Mutating a minibinder against a fungal ferroxidase

The binder covers a patch of strands and adjoining loops on a ferroxidase from Sordariomycetes, a surface that mixes aromatic, aliphatic, polar and charged side chains. It is a 68-residue helical minibinder that meets this patch with its first two helices.

Target sequence: MPESDDPPPPQSVPESKAEAHAAEISEGQYHELADEYLETILSKFEELADEREDVDVEFAAGVLTVSFSSIGTYVINKQPPNKQIWLSSPKSGPKRYDWAVVGEGQDQKGGTAAGDWIYLRDGSTLNDLFLEELAVDLSMPQPNYGE

Starting binder: QKEEKKKKILREMFETYFKIFKNNDKEDAEDFIEFMYFLIKIFASPEEREEEEELAEKYKKKFIEVRQ

In silico complex, binder last:
């Protein structure tokens, strides 16, 4: 019986130059992901507005508006027909973000791939934009699993 | 009051979009125009929509002229 002891697979270093592409998600999955993201950033910007007089936040009908008195107004909204989140930045203009997986997708065992809202032209995330343009760090607020 | 604030925001964004577009000659006008009409849909009251669409058309002409 020649199958008694398979050698361990070689530990290849993945060649993960990010080739981001939009994930194939259902309309229902899109709404869950987009709503969750918008709720996360709304909570963060509301905290900021409580601490700073120069920040005003409004959220209605899937559209988040964040005004900074010296910078201008950011508009972040769902765009369901494209399964995107749209950003209007007073610093860098309009950008479209797709839910995308960066790196490895070869393990297609029906597992959930980790994804992010990615600007496909350069592979940056929407969180990257907020950190760079506003010094707002949104990478930490992952819900605790197991509760 | 809130409608006046939203109208002011909308017009400031149009002006800002034009400045960004003018200073970056690799940007597509069509993206900026699409977002401007989307912003009208969000911010303009039904009574103001025609007025804001006329303004967006003026900006559309400005975008085209800058690239000539």
């Amino acid at each position: 019986m020649p199958e008694s002891d398979d050698p361990p697979p070689p530990q290849s270093v993945p060649e993960s130059k990010a080739e981001a592409h939009a994930a194939e998600i259902s309309e229902g999955q899109y709404h869950e992901l987009a709503d969750e993201y918008l709720e996360t950033i709304l909570s963060k910007f509301e905290e900021l507005a409580d601490e700073r007089e120069d920040v005003d936040v409004e959220f209605a009908a899937g559209v988040l508006t964040v005004s900074f008195s010296s910078i201008g107004t950011y508009v972040i909204n769902k765009q369901p027909p494209n399964k995107q989140i749209w950003l209007s930045s007073p610093k860098s203009g309009p950008k479209r973000y797709d839910w995308a997986v960066v790196g490895e997708g070869q393990d297609q065992k029906g597992g959930t791939a980790a994804g992010d809202w990615i600007y496909l032209r350069d592979g940056s995330t929407l969180n990257d934009l907020f950190l760079e343009e506003l010094a707002v760090d949104l990478s930490m607020p992952q819900p605790n699993y197991g509760e | 009051q809130k409608e006046e604030k939203k109208k002011k925001i909308l017009r400031e964004m149009f002006e800002t979009y034009f400045k960004i577009f003018k200073n970056n000659d690799k940007e597509d006008a069509e993206d900026f125009i699409e977002f401007m009409y989307f912003l009208i849909k969000i911010f303009a009251s039904p009574e103001e929509r025609e007025e804001e669409e006329e303004l967006a058309e003026k900006y559309k002409k400005k975008f085209i002229e800058v690239r000539q």

All structures and outcomes here are computed, with no affinity measurements behind them. Each variant mutates the current lead, initially the starting binder, and is compared with it.

1. I9M, Y17L and F35H change both contacting helices. Ile9 rests on target Thr73, Tyr17 hydrogen-bonds to target Ser88 and touches Pro94, and Phe35 lies against target Trp86, Pro94 and Arg96. For binding, the combination is predicted to be detrimental. The binder sits differently: Met9 meets target Glu58, Phe59 and Val63, Leu17 meets Val75, and His35 touches Trp86 and hydrogen-bonds to Asn77. Losing the aromatic contacts around Pro94 may be responsible.

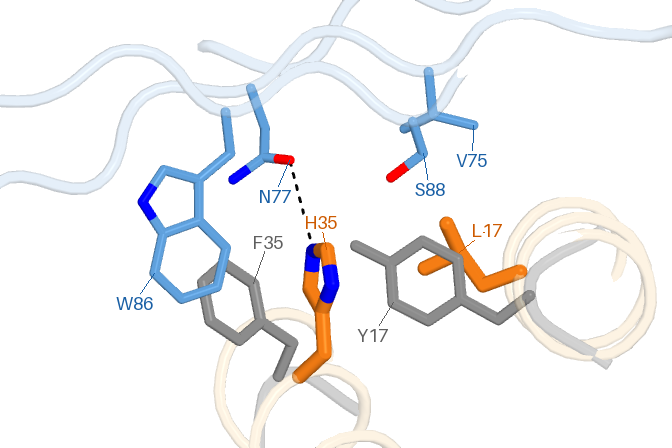
F35H and Y17L near target Val75, Asn77, Trp86 and Ser88, with the old binder overlaid on the new pose (old side chains gray, new orange, target blue). Dashes in these pictures mark polar contacts in a single prediction; only those that persist from model to model count as bonds in the text.

2. E27R, D31N and E34K remove acidic side chains. Loop residue Glu27 grazes target Arg121, Asp31 forms salt bridges with target Arg96 and Arg121, and Glu34 pairs with Arg96 and touches Trp86. The modelled interface is plausibly much less stable. No reliable pose emerges, perhaps because positive charges now face the target's arginines.

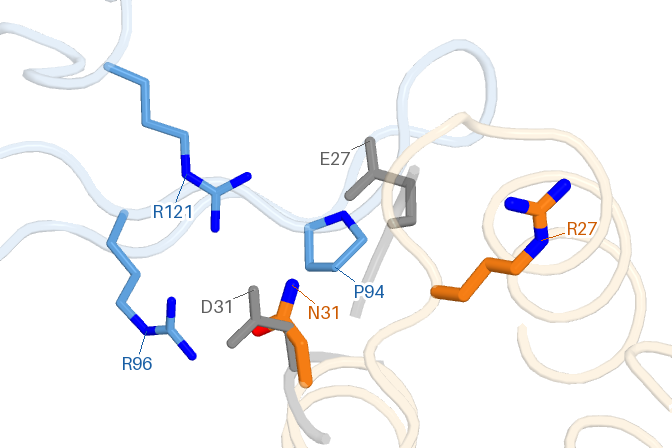
D31N and E27R overlaid on the earlier pose, near target Pro94, Arg96 and Arg121.

3. T16S and I20V shorten side chains in helix 1, where Thr16 touches target Pro90 and Ile20 touches Lys91 and Ser92. By prediction, this is likely a better binder, and it becomes the current lead. Ser16 keeps Pro90, while Val20 keeps only Ser92. Smaller residues may fit this target loop more comfortably, though neither mutation can be credited alone.

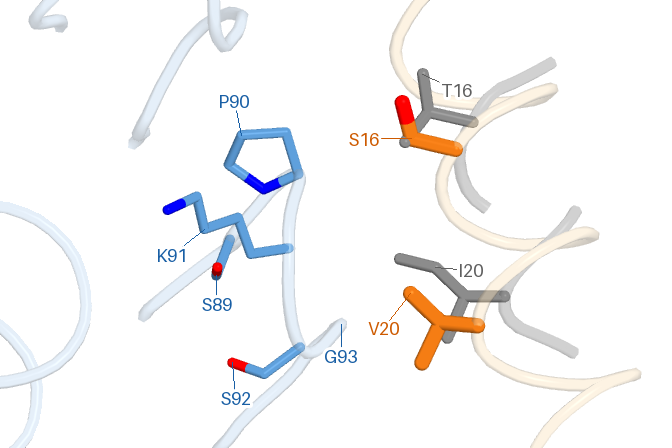
I20V and T16S beside target residues Ser89 through Gly93.

4. Y17L, D31E and S45P come together. Tyr17 hydrogen-bonds to target Ser88 and lies against it, Gly93 and Pro94; Asp31 pairs with target Arg96 and Arg121; Ser45, in a loop, makes no lasting contact. Predicted affinity goes down sharply. The binder has no dependable placement, and the cause could be the lost tyrosine, the longer acid or the stiffer loop.

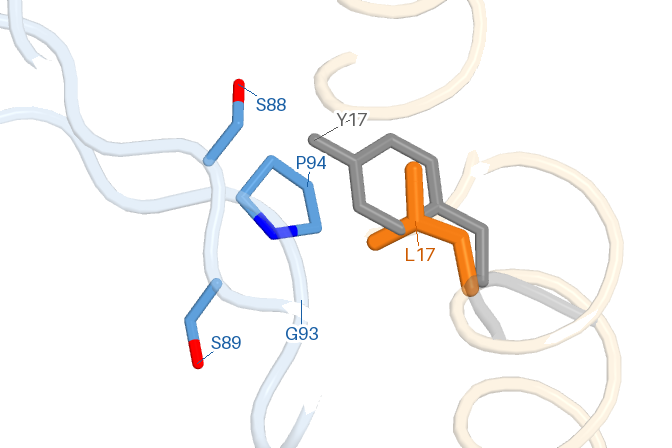
Y17L overlaid on the earlier pose, near target Ser88, Gly93 and Pro94.

5. F38Y adds a hydroxyl to a helix 2 ring that rests on target Asn77 and Trp86. For binding, it is predicted to be strongly detrimental. No trustworthy pose remains to inspect, but the site may lack room or a partner for the hydroxyl.

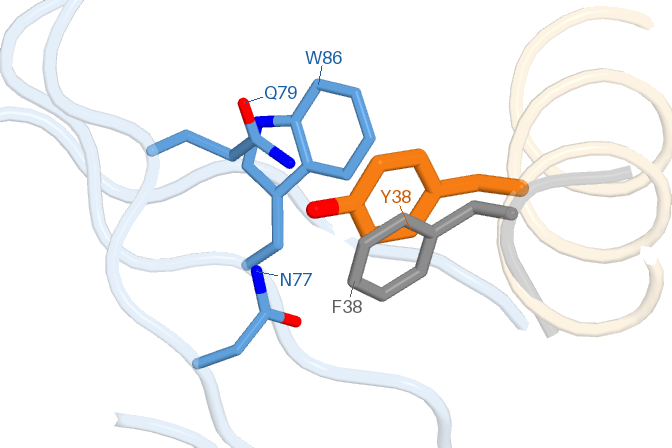
F38Y overlaid on the earlier pose, near target Asn77, Gln79 and Trp86.

6. M13I replaces a helix 1 methionine that touches target Ser88 in the current lead. The computed interface is plausibly more stable, and the mutation is carried forward. Ile13 only brushes target Thr73, Val75 and Ser88, so contacts do not explain the gain. A shorter, less flexible side chain may simply be easier to accommodate.

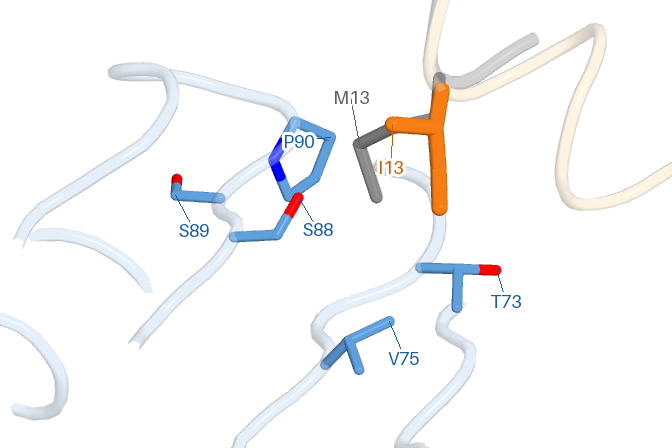
M13I beside target Thr73, Val75 and Ser88.

7. Y17L and D31E are paired, with Ser45 unchanged. Tyr17 again holds target Ser88, Gly93 and Pro94, and Asp31 the target's Arg96 and Arg121. The prediction is a much poorer binder than the current lead. Once more the pose is uncertain, so a large drop does not require the proline of variant 4.

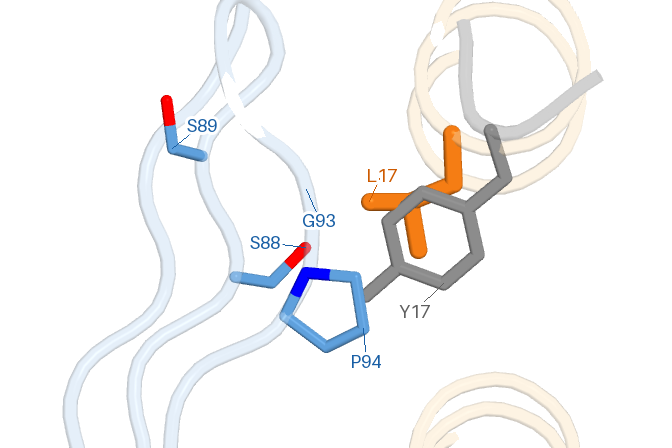
Y17L near target Ser88, Gly93 and Pro94.

8. Y17L alone replaces the tyrosine that hydrogen-bonds to target Ser88 and covers Gly93 and Pro94. Predicted affinity goes down steeply. Leu17 retains only Gly93, and new contacts from Ile13 to target Thr73 and from Phe35 to target Leu87 and Ser88 do not compensate. Leucine has neither ring nor hydroxyl, which probably also contributes to the losses in variants 1, 4 and 7.

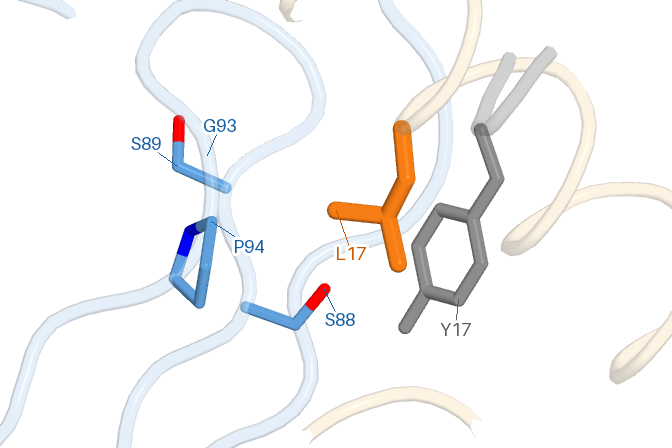
Y17L with target Ser88, Ser89, Gly93 and Pro94.

9. K6R alters a helix 1 lysine that has no persistent contact with the target. For binding, it is predicted to be neutral, and the current lead stays. Arg6 just reaches target Ala60, so this charge-preserving swap seems too peripheral to matter.

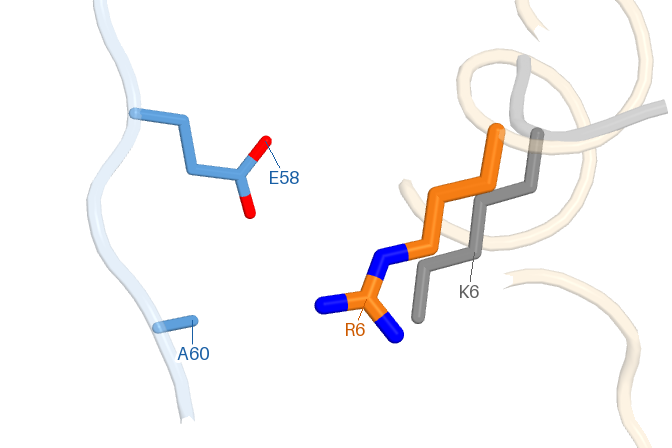
K6R near target Glu58 and Ala60.

10. Y17S and F35Y change the ring touching target Ser88, Gly93 and Pro94 and the ring touching Trp86, Pro94 and Arg96. The modelled interface is plausibly far less stable. Ser17 hardly reaches Ser88. Tyr35 hydrogen-bonds to target Asn77 and the backbone of Val75 and Trp86, and lies along Trp86 to Ser88. Binder Glu12, Ile13 and Phe21 also gain contacts, yet these additions apparently cannot replace the original aromatic arrangement.

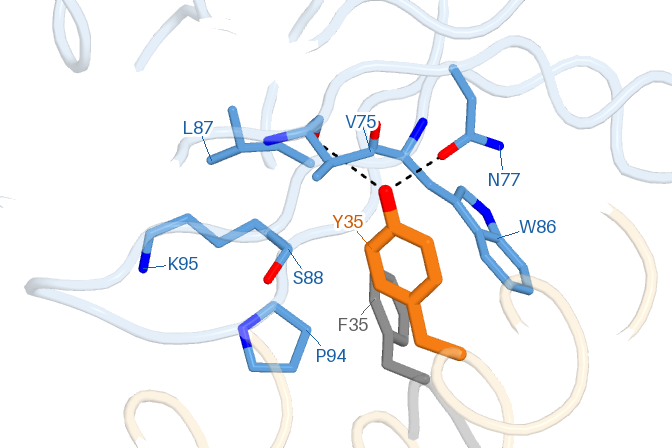
F35Y among target Val75, Asn77, Trp86, Leu87 and Ser88.

11. D31Q, F32I and F35E cluster in helix 2. Asp31 pairs with target Arg96 and Arg121, Phe32 touches Pro94, and Phe35 spans Trp86, Pro94 and Arg96. This is likely a far poorer binder, by prediction. All the new side chains touch Pro94, and Glu35 also meets Trp86 and pairs with Arg96, but the salt bridges from position 31 vanish and binder Glu34 leaves Trp86. Glutamate is probably a poor substitute for a ring on this largely nonpolar spot.

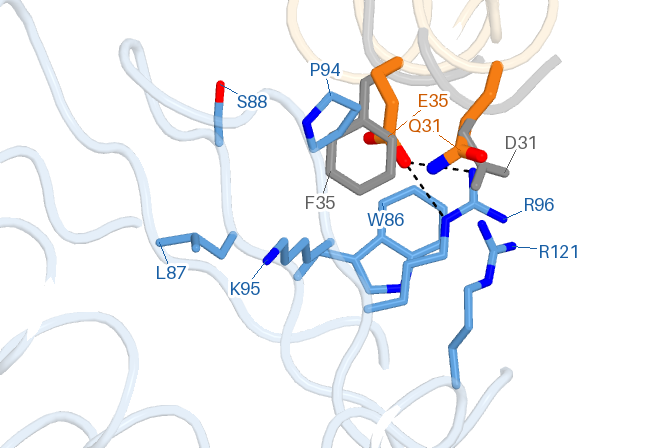
F35E and D31Q near target Trp86, Pro94, Arg96 and Arg121.

12. E34S and L39W replace a glutamate that contacts target Trp86 and Arg96 and a leucine resting on target Val75. Predicted affinity goes down markedly. Ser34 scarcely touches its old partners, while Trp39 spreads over target Val75, Leu87, Ser88 and Pro94 and hydrogen-bonds to Asn77. The binder shifts: Ile13 gains Val75, but Tyr17 loses its bond to Ser88 and Phe32 leaves Pro94. The bulky indole may be displacing these neighbours.

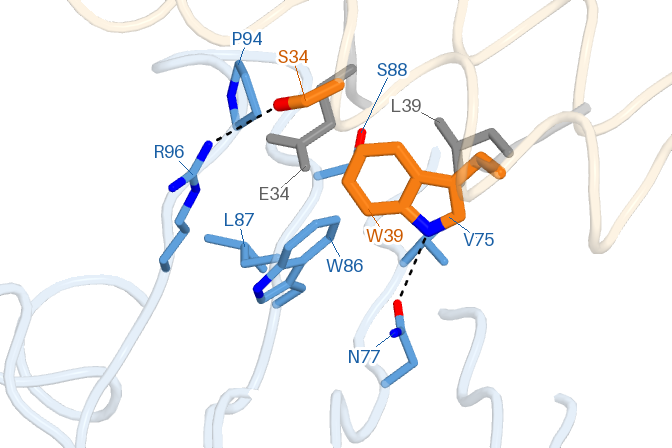
L39W and E34S near target Val75, Asn77, Trp86 and Arg96.

13. I42N puts an amide where helix 2 rests an isoleucine on target Val63. For binding, it is predicted to be highly detrimental. Asn42 makes only glancing contact with Val63, which offers a polar side chain nothing to bond with. This small hydrophobic contact appears to matter greatly.

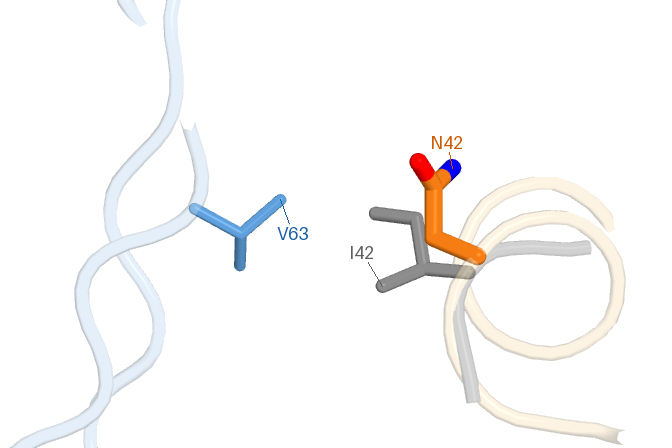
I42N beside target Val63.

14. Y17W and F38V enlarge one side chain and shrink another. Tyr17 engages target Ser88, Gly93 and Pro94, and Phe38 touches target Asn77, Gln79 and Trp86. The computed interface is plausibly much less stable. Trp17 covers the same residues but hydrogen-bonds to the target's Ser89 backbone instead of Ser88, and Val38 keeps only Trp86. Binder Asp28 gains a salt bridge with target Arg121. Either the altered hydrogen bond or the reduced bulk could explain the drop.

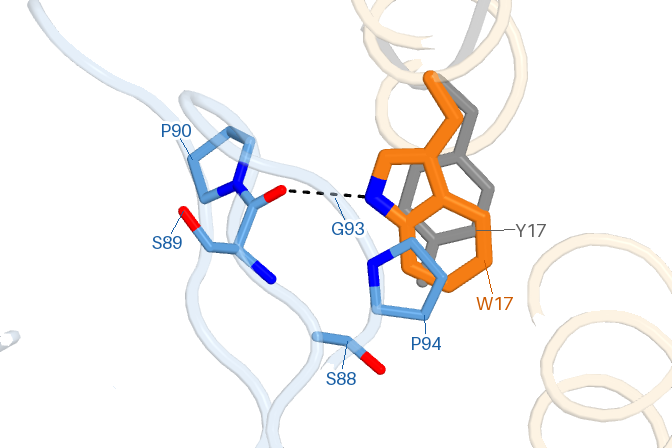
Y17W near target Ser88, Ser89, Gly93 and Pro94.

15. F38L exchanges the ring on target Asn77, Gln79 and Trp86 for an aliphatic side chain. The variant is predicted to be on par with the current lead and is not kept. Leu38 touches only Trp86, suggesting that sufficient nonpolar cover of this tryptophan matters more than aromaticity.

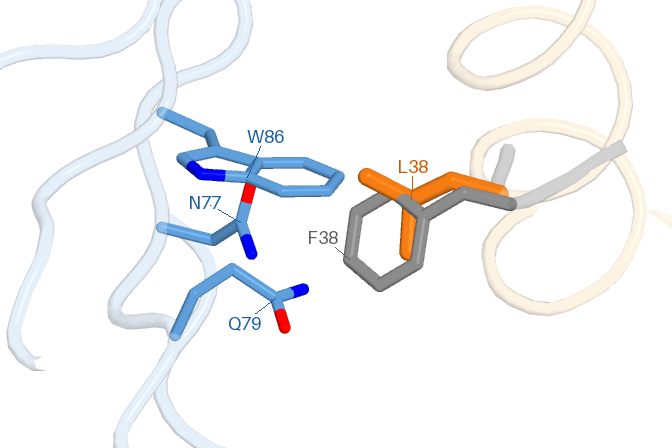
F38L beside target Asn77, Gln79 and Trp86.

16. K2N, E34V and K60E span the binder. Lys2, in a loop, and Lys60, in helix 3, make no regular target contact; Glu34 touches target Trp86 and pairs with Arg96. Predicted affinity goes up, and all three mutations are kept. Val34 rests on Trp86 without the salt bridge, binder Asp31 gains contact with target Pro94, and Asn2 and Glu60 stay off the interface. Valine may suit the tryptophan better, but the distant mutations make the binder more negative and could also contribute.

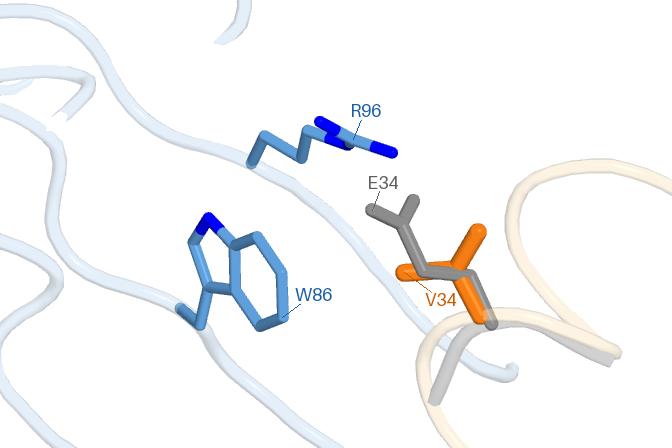
E34V beside target Trp86 and Arg96.

Variant 16 is the best design overall, carrying K2N, M13I, T16S, I20V, E34V and K60E. It is predicted to bind far better than the starting binder, with a confidently modelled interface.

Final binder: QNEEKKKKILREIFESYFKVFKNNDKEDAEDFIVFMYFLIKIFASPEEREEEEELAEKYEKKFIEVRQ

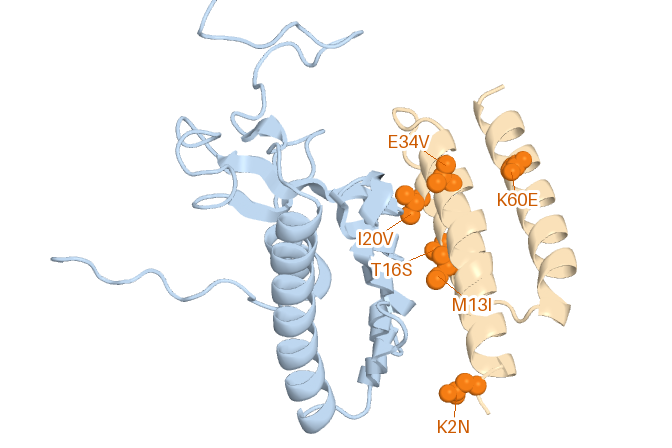
The final complex, with the target pale blue, the binder pale orange and the mutated side chains as orange spheres.

Against this target, the predictions favor a hydrophobic helix 2: phenylalanines at binder positions 32 and 35 on target Pro94, with Phe35 also on Trp86; phenylalanine or leucine at 38, and probably valine at 34, on Trp86; Leu39 and Phe43 on Val75; and Ile42 on Val63. In helix 1 they favor Tyr17, bonded to target Ser88, along with isoleucine at 13 and the smaller Ser16 and Val20 against the target loop. Asp31 retains a salt bridge with target Arg96, and Lys5 one with target Asp56, though neither is tested alone.

The predictions argue against leucine at binder position 17, tyrosine at 38 and asparagine at 42. Less certainly, because they appear only in combinations, they disfavor other replacements of Tyr17, polar residues at 35, tryptophan at 39 and positive charge facing the target's arginines. Extra contacts bring no predicted benefit in the variants that disturb Tyr17's hold on the target.